# Reading a minibinder's interface with a transposase

The surface this binder covers is a stretch of beta sheet, with neighboring loops and helices, on an IS200/IS605 family transposase from Cyanobacteriota. The 64-residue minibinder pairs its second strand with a target strand and lays its helix across the adjoining sheet.

Target sequence: MSRDSLRKGAHVVFDIHLHMVFITKFRRLVFTEAMLADMEPIFVRVLTAHQCILEEFNGEPDHVHLLINLHPDNNISDLMASLKSASSRILRQQYKSEIGKFYWSEKVKLWHDSKCVVSCGGAPLEIVKDYIKGQSGGKE

Starting binder: EKFNGPLLKILRAEVKDKKGRKHTLLSFIDLSDVKSEKELKDKILDHIKMFKIIIELFKKFYLN

Modelled complex:
């Protein structure tokens, strides 16, 4: 059987669910229903490229919620940065006029800088703790 | 001594969902690029304010 079957059967413990919240810079009420609808496939594409799954997406004019199934090979901070970067770039290109009313310089980021993740239970917390301790700078 | 990685500010909170399960919220912000003490203070205060908002948003999401 394939290597994929063995890794799943070995229970590498990547039934990992993270809840991410992205909030607009300055909490502006930027997103229309159309923007939110266009945002979802962007997140699906990025997550799929990192072997993750978007399980749930919900949005309001000033924030979005993502529930994802995380592949454990990912750096959570880098994954979040990729999701924010891709969505900001594509939405600002597609909705330049509408978004420009709130952020008139491309230097002003669409998303707030903070990276918020929620673990459900104990396992996701371990992953976030490891991110904090071992952030690519080699602490320890 | 100094970290080799980014300088992070981390905030933590717990919320319960409808089934009584505890969820741990972690929010962090990279302060490695901050150049002044004023900018550092401002970013930390903004991060705390934003985290409080995030906590309320999660409470609404889970308690609805």
């Amino acid at each position: 059987m394939s290597r994929d079957s063995l890794r799943k059967g070995a229970h590498v413990v990547f039934d990992i669910h993270l809840h991410m919240v992205f909030i607009t810079k300055f909490r502006r009420l930027v997103f229309t229903e159309a923007m939110l609808a266009d945002m979802e496939p962007i997140f699906v594409r990025v997550l799929t490229a990192h072997q993750c799954i978007l399980e749930e997406f919900n949005g309001e004019p000033d924030h979005v919620h993502l529930l994802i199934n995380l592949h454990p090979d990912n750096n959570i901070s880098d994954l979040m940065a990729s999701l924010k970067s891709a969505s900001s770039r594509i939405l600002r290109q597609q909705y330049k006029s509408e978004i420009g009313k709130f952020y008139w310089s491309e230097k002003v980021k669409l998303w707030h800088d903070s990276k918020c993740v929620v673990s459900c239970g104990g396992a996701p917390l371990e992953i976030v703790k490891d991110y904090i301790k071992g952030q690519s700078g080699g602490k320890e | 001594e100094k970290f080799n990685g980014p300088l992070l500010k981390i905030l933590r909170a717990e919320v319960k969902d409808k089934k009584g399960r505890k969820h741990t919220l972690l929010s962090f912000i990279d302060l490695s690029d901050v150049k002044s003490e004023k900018e550092l203070k401002d970013k930390i205060l903004d991060h705390i304010k934003m985290f409080k908002i995030i906590i309320e948003l999660f409470k609404k999401f889970y308690l609805n």

The structures and binding effects here, however plausible, are computed predictions rather than measurements. Each design makes one edit to the parent sequence, meaning the best binder so far. Residues belong to the binder unless marked as the target's.

## 1. N4Q

Problem: N4 sits in a loop and has no lasting contact with the target. Is the longer amide of N4Q a predicted upgrade?

Solution: No, more of a sidegrade, and the parent sequence stays. The variant's placement is uncertain, but there is apparently little here to disturb.

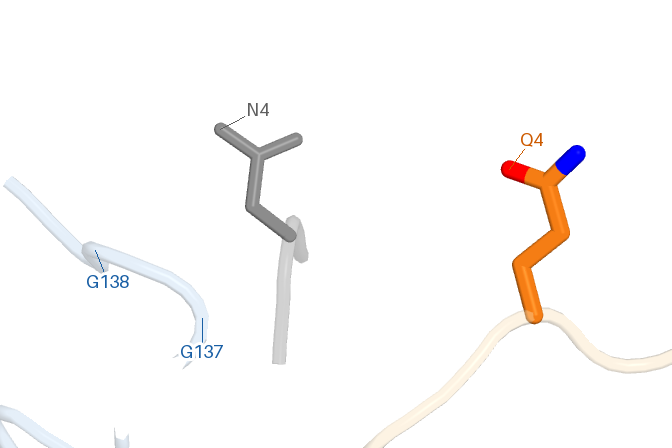
N4Q overlaid on the earlier pose, with the old side chain gray, the new one orange, and target G137 and G138 blue. Here and below, any dashes link polar atoms that lie close in one sampled model; the discussion ignores those that don't recur across predictions.

## 2. L57Y

Problem: Helix residue L57 rests against target H63. How does L57Y change predicted affinity?

Solution: It probably leaves it unchanged, so leucine stays. Tyrosine touches target D62 and H63 and hydrogen-bonds to target R27 and D62. Elsewhere, binder R12 approaches the similarly charged target K129. That repulsion, or the cost of stripping water from polar groups, may offset the new bonds.

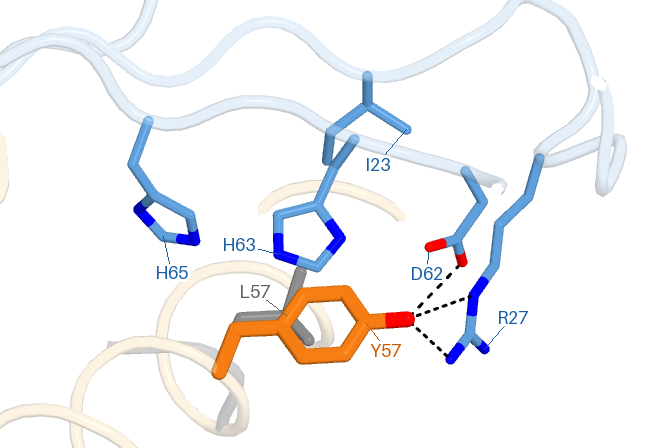
L57Y with target I23, R27, D62, H63 and H65.

## 3. N4H

Problem: N4H puts a ring where loop residue N4 has no regular partner. Would this variant be expected to bind less well than the parent sequence?

Solution: No, about as well, and it is set aside. Its pose is unresolved, but both edits here suggest a tolerant position.

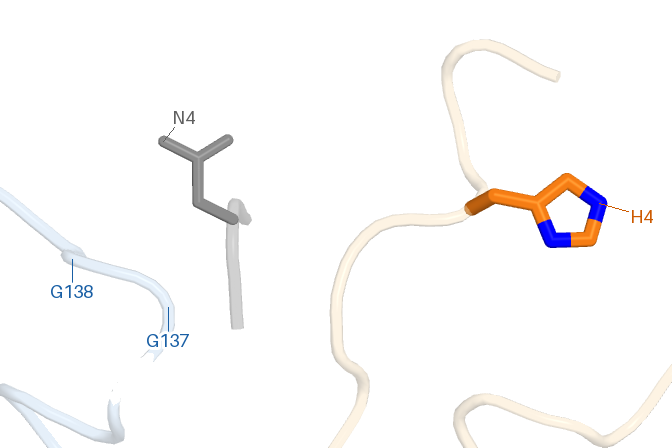
N4H overlaid on the earlier pose, near target G137 and G138.

## 4. L7K

Problem: Loop residue L7 makes no persistent target contact. Is predicted binding increased, decreased or unchanged by L7K?

Solution: Increased, and L7K joins the parent sequence. Lysine finds no stable partner either, although H47 gains a hydrogen bond to target S114 and F61 meets target N58. A charge may suit an exposed loop better than leucine does, but no direct contact explains the gain.

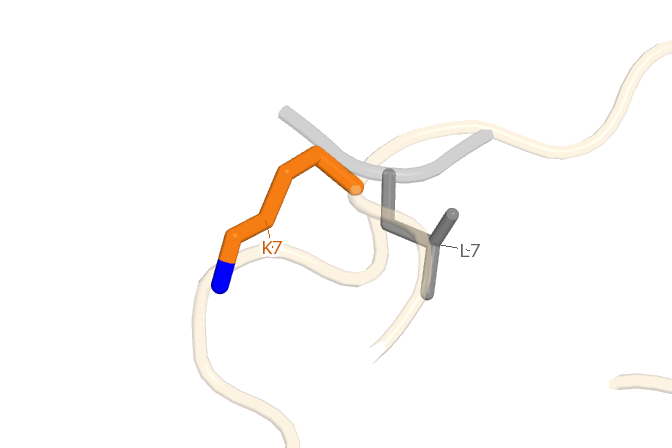
L7K, with no target residue near enough to draw.

## 5. L8S

Problem: L8, on the first strand, only grazes target I132 and S136. True or false: L8S is predicted to outperform the parent sequence.

Solution: False, it is expected to underperform, and leucine stays. No reliable pose emerges. Leucine may supply hydrophobic bulk that supports the strand or its docking.

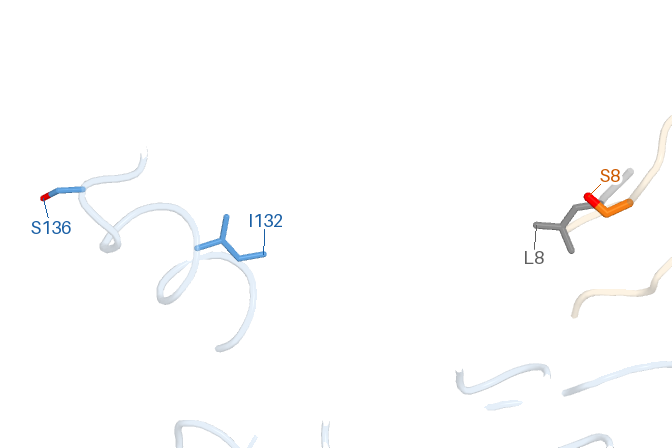
L8S with target I132 and S136.

## 6. M50R

Problem: Helix residue M50 lies against target I23 and H112. Is M50R a predicted upgrade?

Solution: No, a large downgrade, and it is dropped. The variant cannot be placed with confidence. A bulky, charged group plausibly fits poorly where methionine offers nonpolar packing.

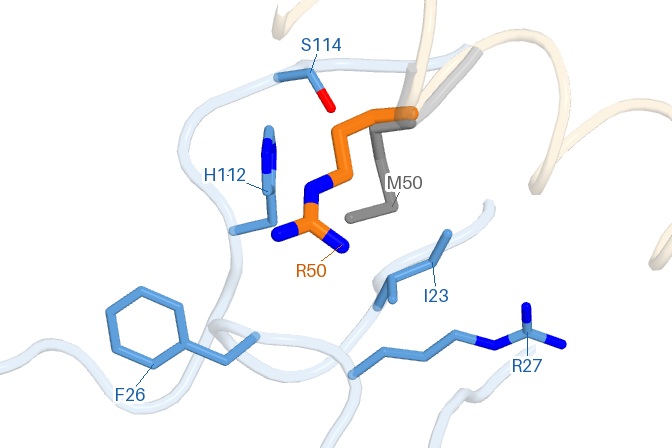
M50R with target I23, F26, R27, H112 and S114.

## 7. L8E

Problem: L8E puts an acid on the first strand, where leucine brushes target I132 and S136. How does it change predicted affinity?

Solution: It probably lowers it, so the parent sequence stands. The geometry is uncertain, but glutamate is longer than serine and still falls short, suggesting that nonpolar character matters.

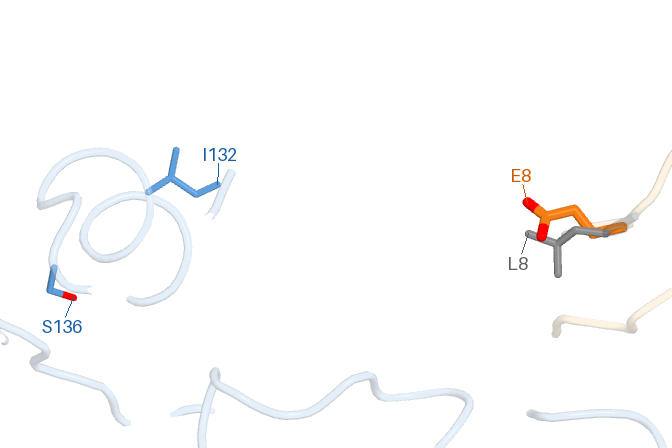
L8E with target I132 and S136.

## 8. H47S

Problem: From the helix, H47 hydrogen-bonds to target S114. Would H47S be expected to bind less well than the parent sequence?

Solution: Yes, less well, so histidine remains. Serine may be too short to fill the same space or reach the target, though there is no dependable pose to confirm this.

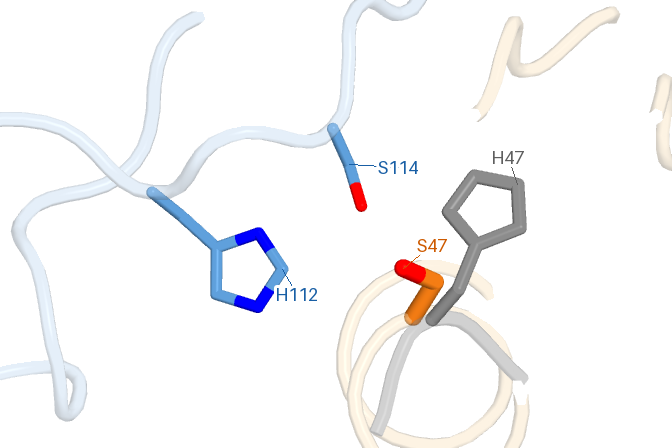
H47S overlaid on the earlier pose, with target H112 and S114.

## 9. Y62T

Problem: Y62, late in the helix, touches and hydrogen-bonds to target H19. Is predicted binding increased, decreased or unchanged by Y62T?

Solution: Essentially unchanged, and the edit is not kept. Threonine holds no consistent contact and H47 loses its bond to target S114, while I54 gains packing against target V21. Either the lost interactions contribute little or the new packing compensates.

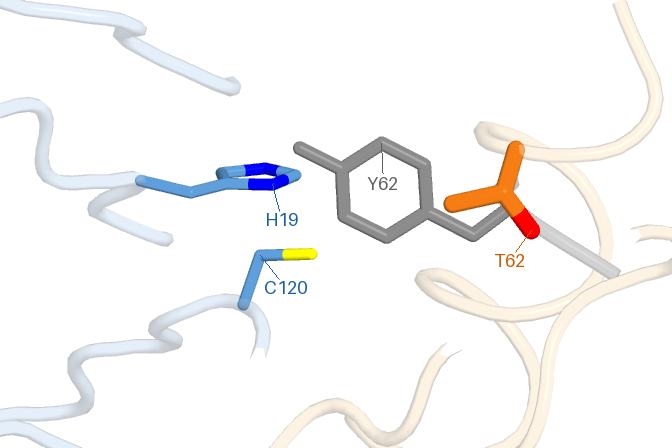
Y62T with target H19 and C120.

## 10. L8D

Problem: Strand residue L8 lightly touches target I132 and S136. True or false: L8D is predicted to outperform the parent sequence.

Solution: False, it should underperform, and it is discarded. Its pose is again uncertain. Serine, glutamate and aspartate all point to a need for hydrophobicity, perhaps within the binder's own fold, since leucine's faint target contacts explain little.

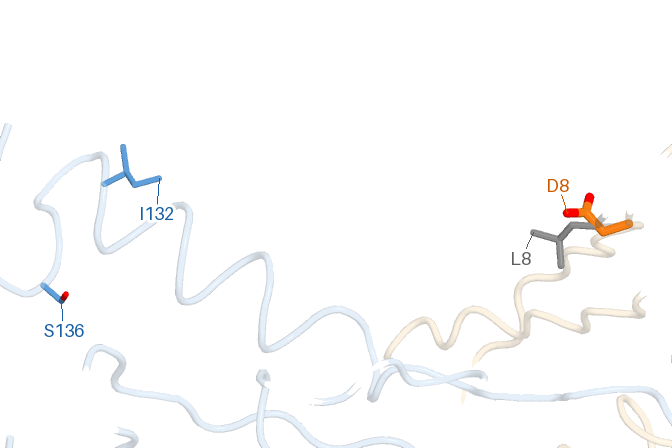
L8D with target I132 and S136.

## 11. H23Y

Problem: H23, on the second strand, has no sustained target contact in the parent sequence. Is H23Y a predicted upgrade?

Solution: Yes, an upgrade, and it is carried forward. Tyrosine lies against target V118 and C120, and its larger ring probably covers this nonpolar patch better. Binder L26, F28 and I29 gain contacts with target V117, V128 and S114, respectively. Meanwhile F28 leaves target S77, F61 leaves target H19, and H47 loses its bond to target S114, so that bond appears dispensable.

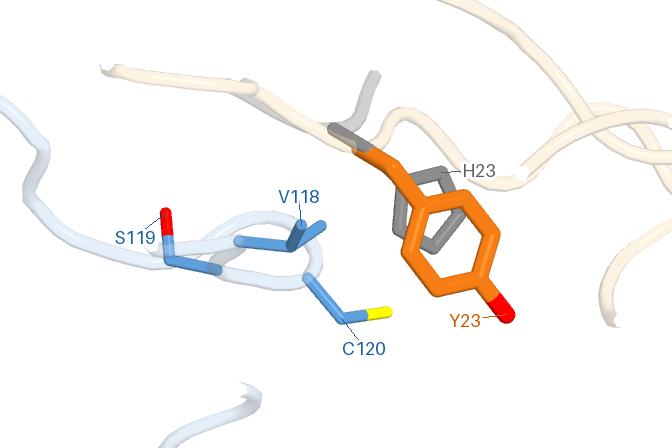
H23Y with target V118, S119 and C120.

## 12. F28M

Problem: On the second strand, F28 pairs its backbone with target K115 and touches target K115, V128 and Y131. How does F28M change predicted affinity?

Solution: It probably makes little difference, so phenylalanine stays. Methionine preserves the backbone bond and contacts target K115, Y131 and Q135. I10 gains target I132, while T24 and L26 lose target P124 and L26 loses packing with target V117. Either large hydrophobic side chain seems adequate.

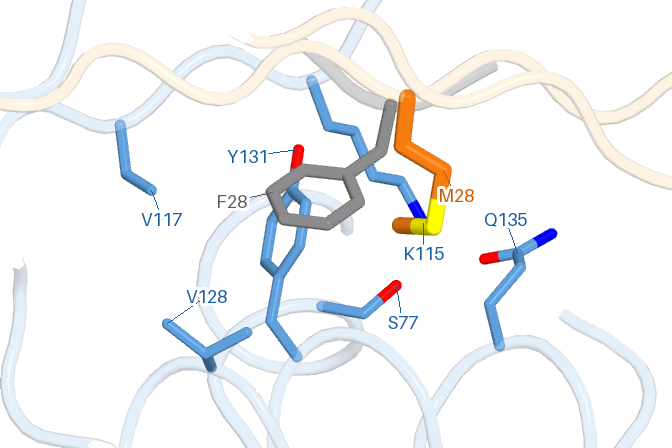
F28M with target S77, K115, V117, V128, Y131 and Q135.

## 13. S27T

Problem: S27, also on the second strand, sits against target C116. Would S27T be expected to bind less well than the parent sequence?

Solution: Yes, less well, and serine is retained. Threonine still touches target C116, but the binder shifts. L25 loses target V118, and T24 and L26 lose target P124, despite new contacts with target S77, H112 and S114. The added methyl group may crowd a tight spot.

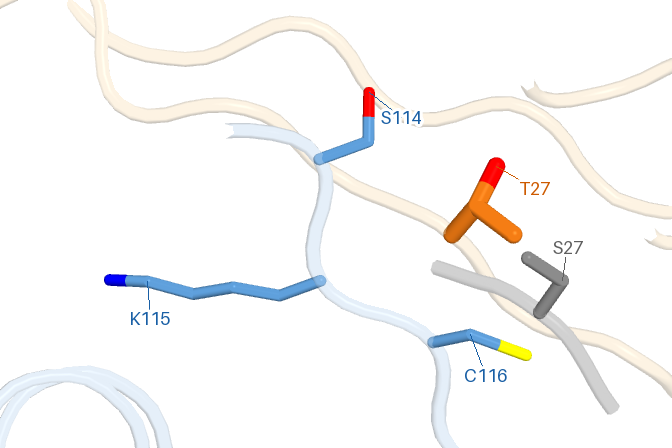
S27T with target S114, K115 and C116.

## 14. I53T

Problem: Helix residue I53 leans on target R27. Is predicted binding increased, decreased or unchanged by I53T?

Solution: Decreased, so isoleucine stays. Threonine still meets target R27, but the second strand loses contacts with target P124 and V128. A smaller, more polar residue may cover arginine's hydrocarbon stem less well, or weaken the helix.

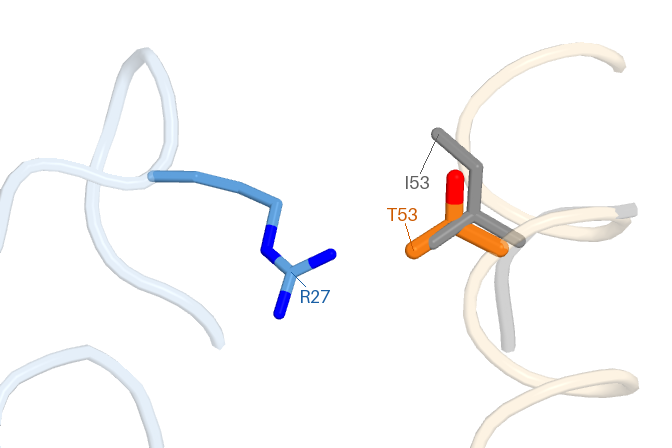
I53T beside target R27, with the old binder overlaid on the new pose.

## 15. M50V

Problem: M50 reaches from the helix to target I23 and H112. True or false: M50V is predicted to outperform the parent sequence.

Solution: True, and it becomes the parent sequence. Of those partners, valine keeps only target H112. H47 regains its bond to target S114, while the second strand loses packing with target P124 and S114. A compact nonpolar residue may seat the helix better, though the contacts alone do not explain the gain.

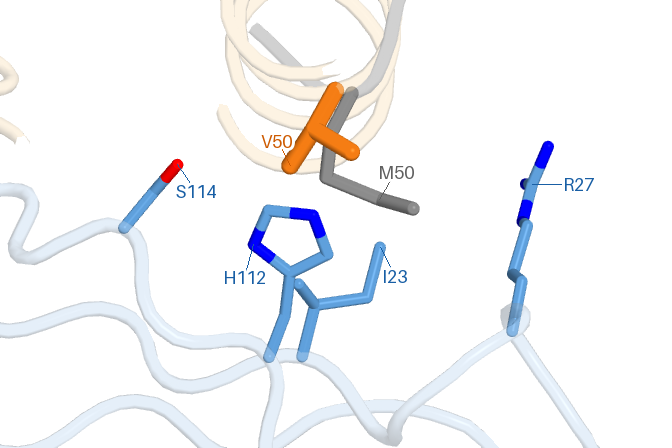
M50V with target I23, R27, H112 and S114.

## 16. D46N

Problem: Helix residue D46 hydrogen-bonds to target H112. Is D46N a predicted upgrade?

Solution: No, a downgrade, and aspartate remains. Asparagine keeps a hydrogen bond to the same histidine, so the missing negative charge probably matters. It may strengthen that bond or stabilize the binder's helix.

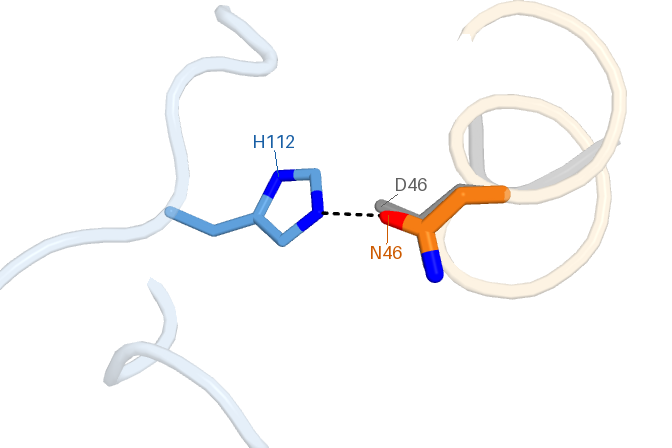
D46N with target H112.

## 17. V50E

Problem: V50, in the helix, contacts target H112. How does V50E change predicted affinity?

Solution: It probably lowers it sharply, so valine stays. Glutamate touches target R27 and H112, but the binder moves, separating I29 from target D113 and breaking the bond from H47 to target S114. With arginine also faring badly, this site seems to resist a long, charged side chain of either sign.

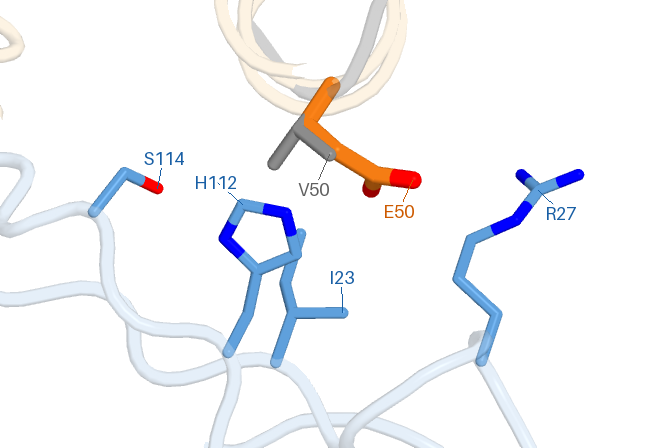
V50E with target I23, R27, H112 and S114.

## What the target wants

The best design is design 15, which combines L7K, H23Y and M50V. It has a confidently modelled interface and is predicted to bind far better than the start.

Final binder: EKFNGPKLKILRAEVKDKKGRKYTLLSFIDLSDVKSEKELKDKILDHIKVFKIIIELFKKFYLN

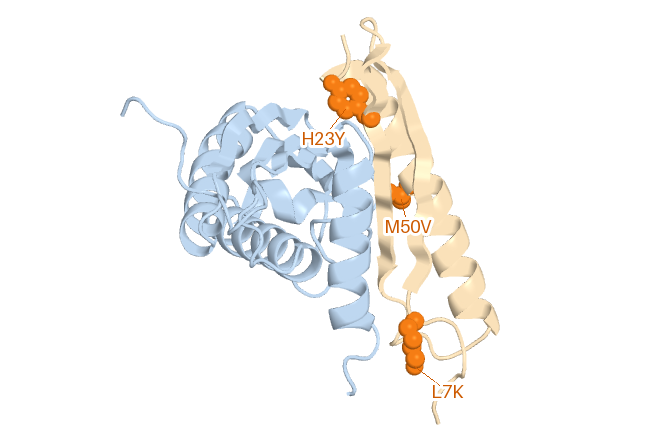
The final complex, with the target pale blue, the binder pale orange and the side chains that differ from the start as orange spheres.

The predictions favor a strand whose backbone, at binder positions 22, 24, 26 and 28, pairs with target G121, S119, V117 and K115. Along it, they prefer tyrosine at 23 over target V118 and C120, a small serine at 27, and either phenylalanine or methionine at 28.

On the helix, they favor aspartate at 46 and compact, nonpolar valine at 50 beside target H112, histidine at 47 near target S114, and isoleucine at 53 against target R27. I54, F58 and F61 extend the packing but are not tested by edits. Positions 4, 57 and 62 tolerate the replacements tried, and lysine is preferred to leucine at loop position 7.

Above all, the predictions argue against long, charged residues at 50. They also disfavor polar replacements for L8 or I53, serine at 47, threonine at 27, and trading the charge of D46 for an amide.